The target is bacterial 6-carboxy-5,6,7,8-tetrahydropterin synthase: MRICRAYTLESSHQLTGVPPTHKCSRLHGHQYRVVLTIEGPVDPVSGFVIDFWELDRAFAPLHEQLDHHHLNDVPGLGNPTAELIATWIGERLAIPGLRRVTVYETPDCWAEWDSPA

The starting nanobody, numbered sequentially along its chain: EVQLVESGGGQVETGGSLRLSCQASGSIASMKQLAWFRQRPGKEREFVATIFKIESDLTYGSSVKGRFTISRDNAKSTVYLQMNSLKPEDTAVYYCYAGNRRSYSWGQGTQVTVSS

Structure prediction before any mutation:
């Protein structure tokens, strides 16, 4: 069974790997959507794969670092592309059954990080 | 998986200091995340401080940054929270947390009370 939990980030960024004429070469505010995908058996007593409360607690320190912050200043993140944000979250998030981290830069553009086998 | 037991809670005056300890029943060296959370009266449990295994990154909640320090001793399987410049708003039950890709564990909690 797969379950998903989505979070919103209200952050700022400036991409460093793009030409100076690129829109994102300058500092600006940005809204991201982060989707965590958990895969595992449904517990026969609780009916959960995992309690969303537990997922919210595990994600809270990462959310604190990203939300309302300038992403270029987040330690270990580097150039804050959707790909690198997803990787940064996946490398840190400590929850059983984490299958995928999806980061939407816009409603129609996203990156997916898959947990290693 | 791993059992966690907090200690070092108690009463302290405003401006005082306190050090919490969290003893693990097994190795903490492989944990992806070691953390302290707290539950203030009438509030939801909130994150206080976290150590991530990768690059040993430290993160603090905005209300405790600059006053609290998280650390670990892998040889003793222990996580610490040094709390300085305590305020009445820091009154809470403090919980230890440890997690990896296979499991997570909470401690039973230790009460900290900061008097005015």
């Amino acid at each position: 069974m797969r379950i998903c939990r989505a979070y919103t980030l209200e952050s700022s960024h400036q991409l460093t790997g793009v030409p100076p004429t690129h829109k994102c070469s300058r500092l600006h505010g940005h809204q991201y959507r982060v989707v965590l995908t958990i895969e595992g058996p449904v517990d026969p007593v609780s009916g959960f794969v995992i309690d969303f409360w537990e997922l919210d607690r595990a994600f809270a320190p990462l959310h604190e670092q990203l939300d309302h912050h300038h992403l270029n200043d987040v330690p270990g993140l580097g150039n804050p592309t959707a790909e690198l944000i997803a990787t940064w979250i996946g490398e840190r998030l400590a929850i059983p059954g984490l299958r995928r981290v999806t980061v939407y830069e816009t409603p129609d553009c996203w990156a997916e990080w898959d947990s290693p086998a | 998986e791993v059992q966690l037991v907090e200690s070092g809670g108690g009463q302290v005056e405003t401006g005082g200091s306190l050090r919490l300890s969290c003893q693990a029943s097994g190795s903490i060296a492989s944990m992806k995340q070691l953390a302290w959370f707290r539950q203030r009266p009438g509030k939801e449990r909130e994150f206080v401080a976290t150590i991530f295994k990768i690059e040993s990154d430290l993160t603090y909640g905005s209300s405790v940054k600059g006053r609290f320090t998280i650390s670990r001793d892998n040889a003793k399987s222990t996580v610490y929270l040094q709390m300085n410049s305590l305020k009445p708003e820091d009154t809470a039950v403090y919980y230890c947390y440890a997690g990896n890709r296979r499991s997570y564990s909470w401690g039973q909690g230790t009460q900290v009370t900061v008097s005015s």

All structures here are generated by a model, and every effect on binding is predicted from them rather than measured.

## Round 1: Q33W, F52Y, I54H

The nanobody takes Q33W in CDR1, plus F52Y and I54H in CDR2, and the combination is predicted to diminish binding sharply. In the parent, the starting design, Q33 only grazes the target, F52 rests against target P61, L62 and R92, and I54 against target E91 and R92. The variant finds no reliable binding position. Crowding or added polarity could be responsible. The parent stays.

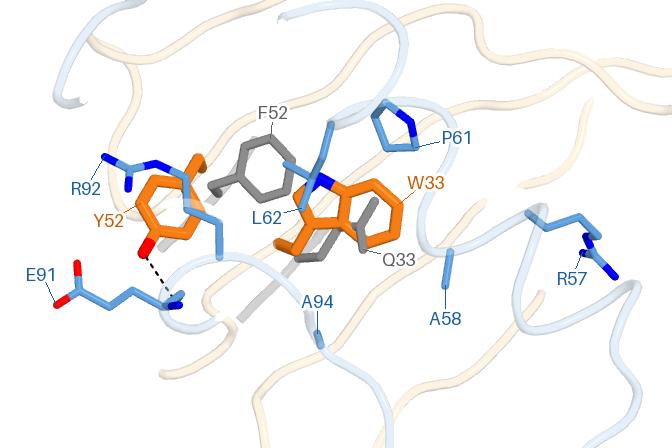
Q33W and F52Y near target P61, L62, R92 and A94, with old side chains in gray, new ones in orange and target residues in blue. Throughout, dashed lines are the polar contacts of just the one model drawn; the text goes by what most predictions agree on, which may be fewer bonds.

## Round 2: I54G, D57S, S103L

With I54G and D57S in CDR2 and S103L in CDR3, the design is far less likely to bind, by the model. No dependable complex forms. Glycine removes the side chain that lay against target E91 and R92, and serine cannot keep D57's salt bridge to that arginine. These losses seem likelier causes than replacing the peripheral S103.

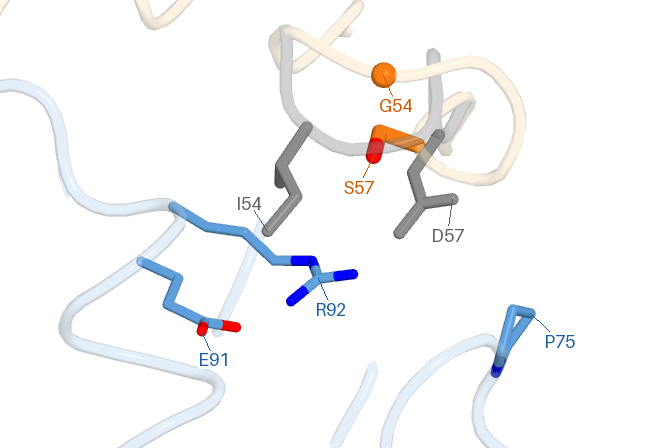
D57S and I54G near target P75, E91 and R92, with the variant laid onto the parent's pose.

## Round 3: F52L, S56G

Two CDR2 changes, F52L and S56G, are expected to reduce affinity severely. Leucine offers less surface than the ring that covered target P61, L62 and R92. S56 has no lasting contact, though glycine could loosen the loop. The model cannot place this variant with confidence, so the cause stays open.

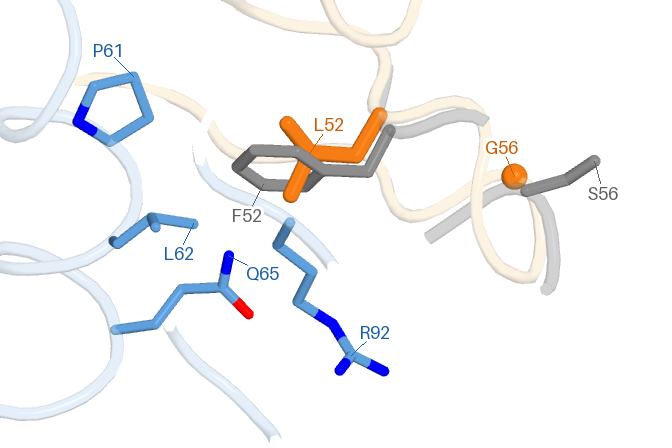
F52L and S56G, shown with target P61, L62, Q65 and R92.

## Round 4: Q33M, G99A

Pairing Q33M in CDR1 with G99A in CDR3 is predicted to boost binding. Both original residues hardly reached the target. Now M33 lies against target P61 and A99 against target A94, putting nonpolar side chains on nonpolar partners. The nanobody's K32 also settles along target E91, R92 and L93, while its R101 loses hydrogen bonds to target G90 and S115. This design becomes the parent.

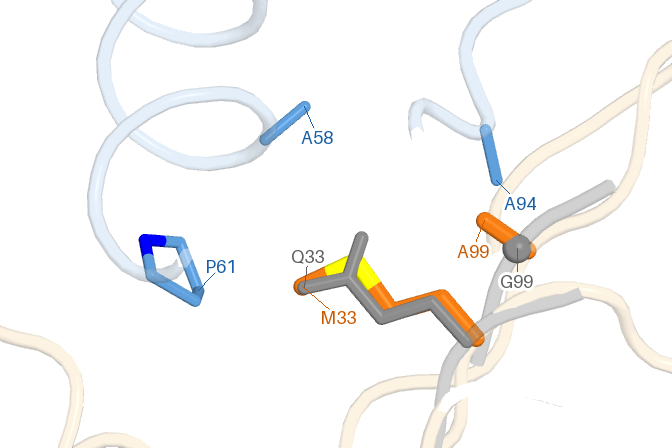
Q33M and G99A beside target A58, P61 and A94.

## Round 5: Y97G, R101Y, S103R

The CDR3 changes Y97G, R101Y and S103R are predicted to be strongly deleterious. The parent's R101 hydrogen-bonds to the backbone of target P116, while Y97 and S103 only skim the target. The variant has no trustworthy placement. Removing the large Y97 side chain may unsettle the base of the loop, but the contacts cannot show this.

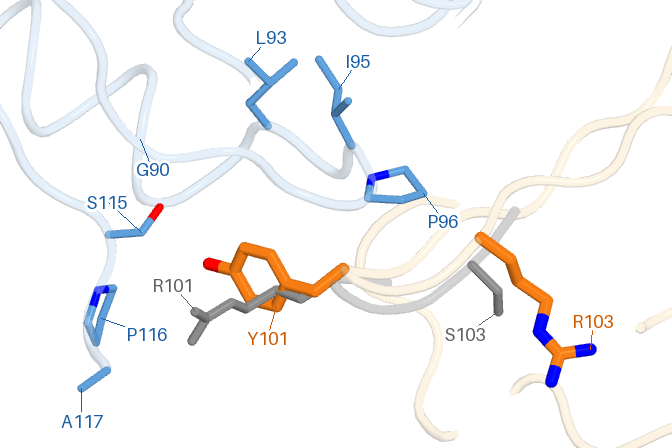
R101Y and S103R near target P96, S115, P116 and A117.

## Round 6: F52L, R102K, Y104H

F52L in CDR2, joined by R102K and Y104H in CDR3, is predicted to be neutral. L52 keeps target R92 but lets go of P61 and L62. H104 keeps target E54 and P96 but loses I50, and position 102 stays peripheral. A new salt bridge from framework E44 to target R57 may compensate. Leucine at 52 is thus tolerable here, so round 3 may reflect S56G or the earlier parent. None of these changes is kept.

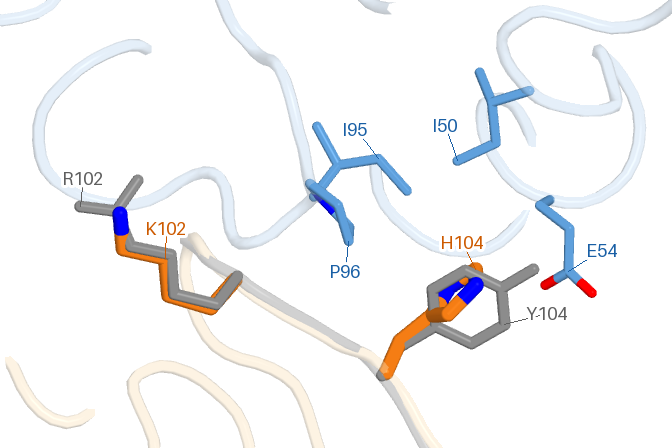
Y104H and R102K beside target I50, E54, I95 and P96.

## Round 7: K32H, R102Y

Combining K32H in CDR1 with R102Y in CDR3 is expected to reduce affinity. K32 runs along target residues 91 to 94 and hydrogen-bonds to the backbone of G90 and L93, a natural job for a long side chain tipped with an amine. The shorter histidine keeps only target A94, and a restored hydrogen bond from the nanobody's R101 to target G90 apparently falls short. Position 102 hardly engages either way, making K32H the likelier cause.

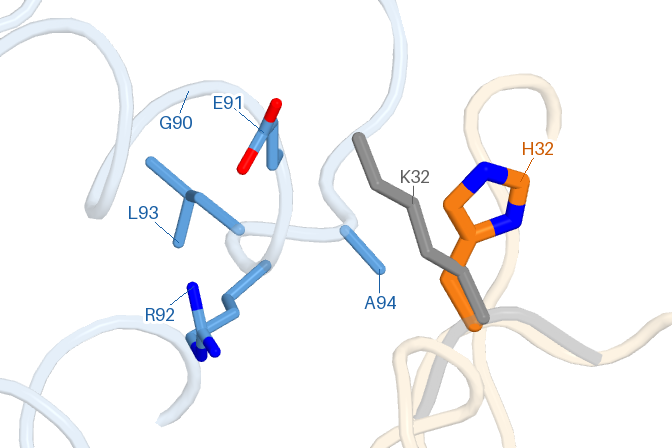
K32H beside target G90, E91, R92, L93 and A94.

## Round 8: K32H, Y97D, S103G

When K32H comes with Y97D and S103G in CDR3, the design is much less likely to bind, by the model. H32 again holds only target A94, and G103 stays marginal. D97 gains a salt bridge to target R57, but the nanobody's M33, F47 and A99 lose their contacts with target P61, A60 and A94, respectively. The new charge pair seems a poor trade for that nonpolar contact.

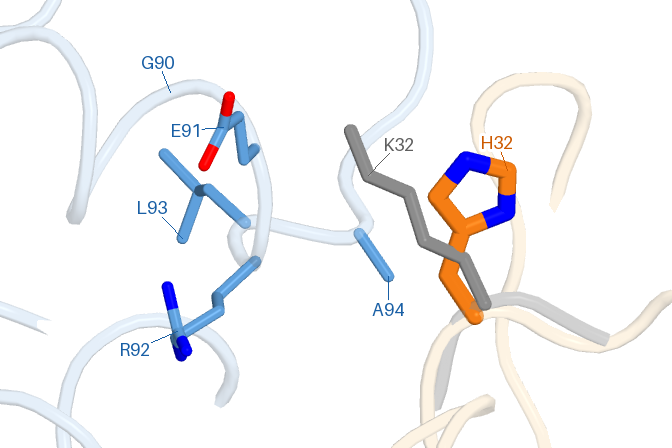
K32H shown with the target stretch from G90 to A94.

## Round 9: D57E, T59Y, Y104L

D57E and T59Y in CDR2, with Y104L in CDR3, are expected to enhance affinity. The longer E57 preserves the salt bridge to target R92. Y59 gives up threonine's contact with target P61 and its hydrogen bond to Q65, but its broad ring spans target Q65 and W88. L104 retains target E54 and P96 while losing I50.

Backbone hydrogen bonds also appear, linking the nanobody's S62 to target E64 and its R101 to target G97. No single change can claim the gain, and all three enter the new parent.

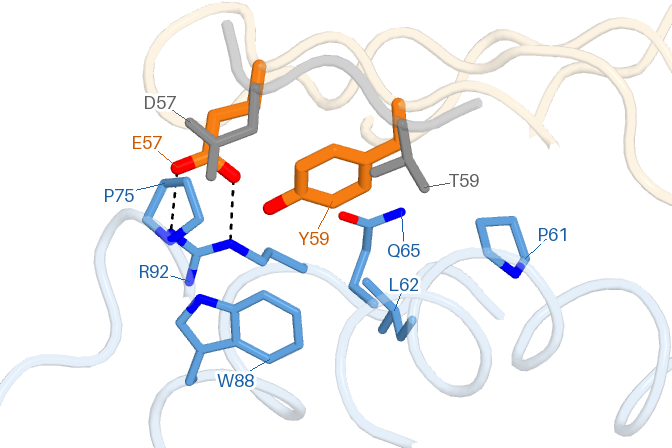
T59Y and D57E near target P61, Q65, W88 and R92.

## Round 10: K32H, I54R, N100G

One change in each CDR, K32H, I54R and N100G, gives a design predicted to diminish binding. H32 once more lacks lysine's backbone hydrogen bonds. R54 forms a salt bridge with target E91 but sits close to the positive R92, so repulsion may offset the attraction. The nanobody's F52 also slips off target P61, while position 100 remains a glancing contact.

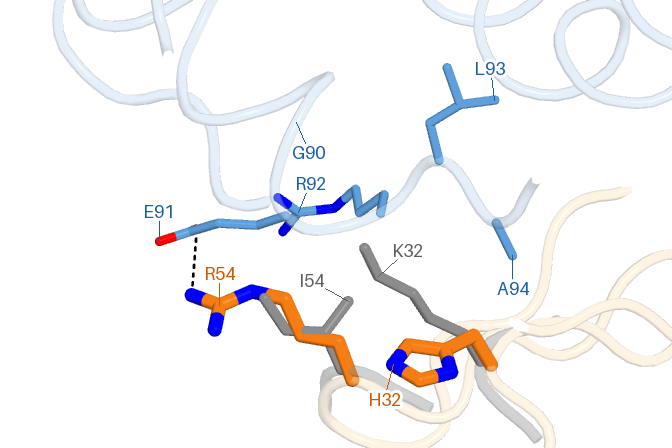
K32H and I54R beside target G90, E91, R92, L93 and A94.

## Round 11: M33T, T50I, F52N

M33T in CDR1, with T50I and F52N in CDR2, is predicted to be deleterious. The nanobody's I50 still meets target P61, but the shorter, more polar T33 and N52 both lose it, and N52 merely brushes target L62 and R92. Y59 of the nanobody trades target W88 for E64. Thinner coverage of the nonpolar patch around target P61 is a plausible explanation.

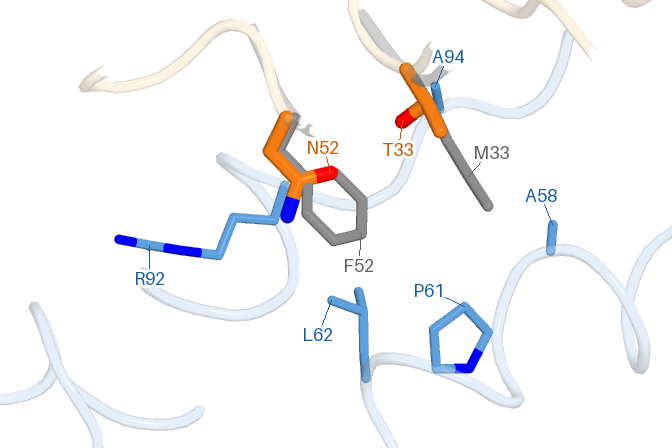
F52N and M33T near target A58, P61, L62, R92 and A94.

## Round 12: F52I, S103D

Predicted affinity hardly moves with F52I in CDR2 and S103D in CDR3. Like leucine, I52 holds target R92 but not P61 or L62, and D103 stays at the fringe near target P96. The nanobody's K32 gains a hydrogen bond to the backbone of target E91, while its S62 loses one to E64. A sizeable aliphatic residue appears adequate at 52, but the parent stands.

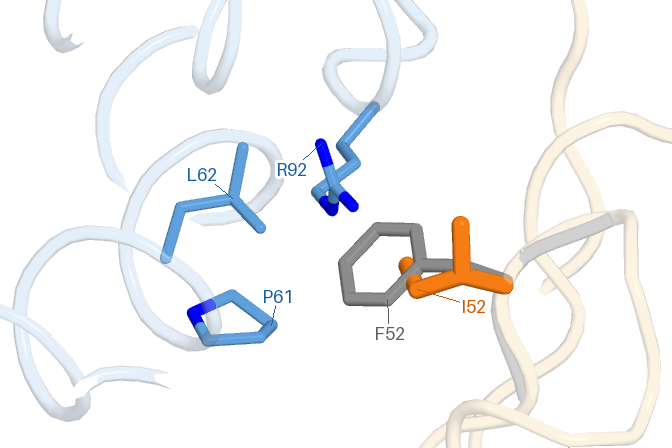
F52I beside target P61, L62 and R92.

## Round 13: F52T, E57T, Y97T

Three threonines, F52T and E57T in CDR2 and Y97T in CDR3, are expected to reduce affinity drastically. The model settles on no convincing complex. Threonine can supply neither the surface of F52 nor the charge of E57, both of which served target R92. Losing Y97, despite its faint contacts, may add to the damage.

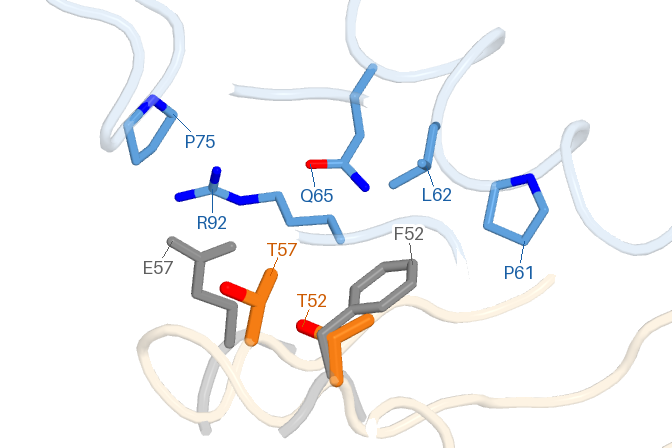
F52T and E57T near target P61, L62, Q65, P75 and R92.

## Round 14: F52V, E57L, R101W

F52V and E57L in CDR2, plus R101W in CDR3, are predicted to diminish binding greatly. V52 keeps only target R92, and the uncharged L57 loses the salt bridge to it. W101 finds target L98, W113 and S115, but gives up arginine's contact with P116 and the backbone hydrogen bond to G97. Since isoleucine at 52 lost the same contacts in a neutral round, suspicion falls more on the other two changes.

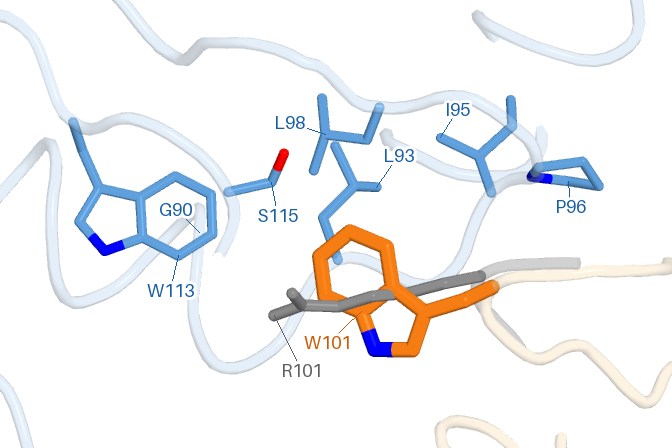
R101W near target P96, L98, W113 and S115.

## Round 15: N100Y, R102Q, L104R

By the model, the CDR3 changes N100Y, R102Q and L104R leave the nanobody far less likely to bind. N100 and R102 only graze the target, whereas L104 leans on target E54 and P96. Arginine might seem a good partner for that glutamate, yet no credible complex emerges. Bulk at 100 or charge beside the proline could be at fault, but the contacts do not decide it.

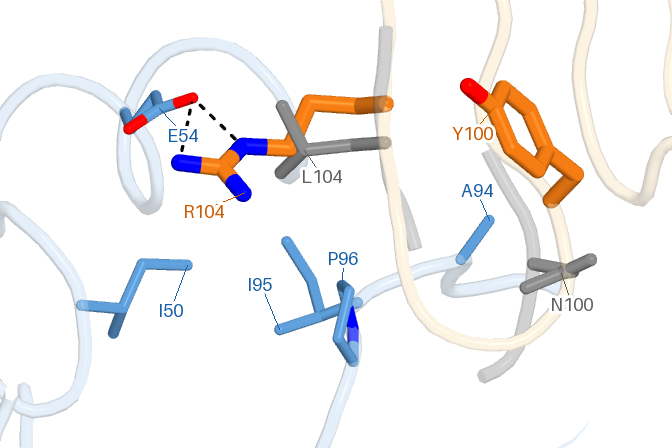
L104R and N100Y near target I50, E54, A94, I95 and P96.

## Round 16: T50V, E55D, L58P

T50V, E55D and L58P, all in CDR2, are predicted to be beneficial. V50 keeps the contact with target P61, and swapping a hydroxyl for a methyl should suit that nonpolar ring. E55 had no steady partner, but D55 takes over the salt bridge to target R92 from the nanobody's E57. P58 makes no lasting contact, though it may stiffen the loop.

Elsewhere, the nanobody's Y59 moves from target W88 to E64, and its R101 loses the hydrogen bond to target G97. The gain belongs to the changes as a set, and all three are kept.

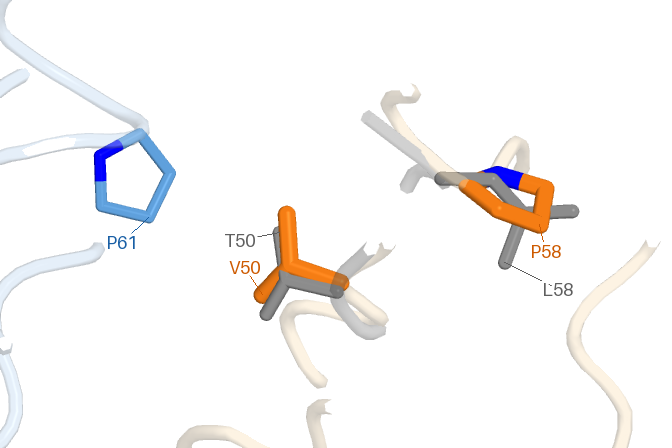
T50V and L58P, shown with target P61.

## What this target wants

The best design comes from round 16 and carries Q33M, T50V, E55D, D57E, L58P, T59Y, G99A and Y104L: EVQLVESGGGQVETGGSLRLSCQASGSIASMKMLAWFRQRPGKEREFVAVIFKIDSEPYYGSSVKGRFTISRDNAKSTVYLQMNSLKPEDTAVYYCYAANRRSLSWGQGTQVTVSS

It is predicted to bind far better than the starting nanobody, and its modelled interface is confident.

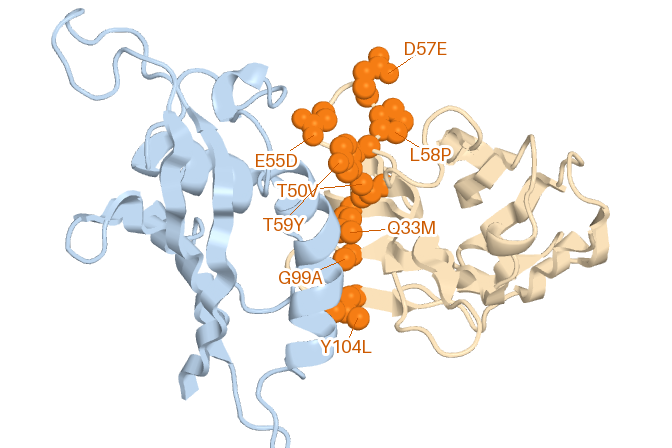
The final complex, with the target in pale blue, the nanobody in pale orange and side chains that differ from the start as orange spheres.

The predictions favor nonpolar cover for target P61, supplied by the nanobody's M33, F47, V50 and F52, and a small alanine at 99 against target A94. Leucine or isoleucine can stand in at 52 in some combinations. They also favor lysine at 32 for the backbone of target G90 and L93, and an acidic residue at 55 or 57 for target R92, with I54 alongside.

Around this core, the nanobody's Y59 lies on target E64 and Q65, L104 on target E54 and P96, and R101 on target P116. Framework F37, E44, R45 and W106, never varied, engage the target helix bearing W53 and R57.

The predictions argue against histidine at 32, small or polar residues at 52, leaving target R92 without an acidic partner, and replacing Y97. A new salt bridge does not guarantee a better predicted binder either. Because changes always came in groups, these preferences are inferences from recurring patterns.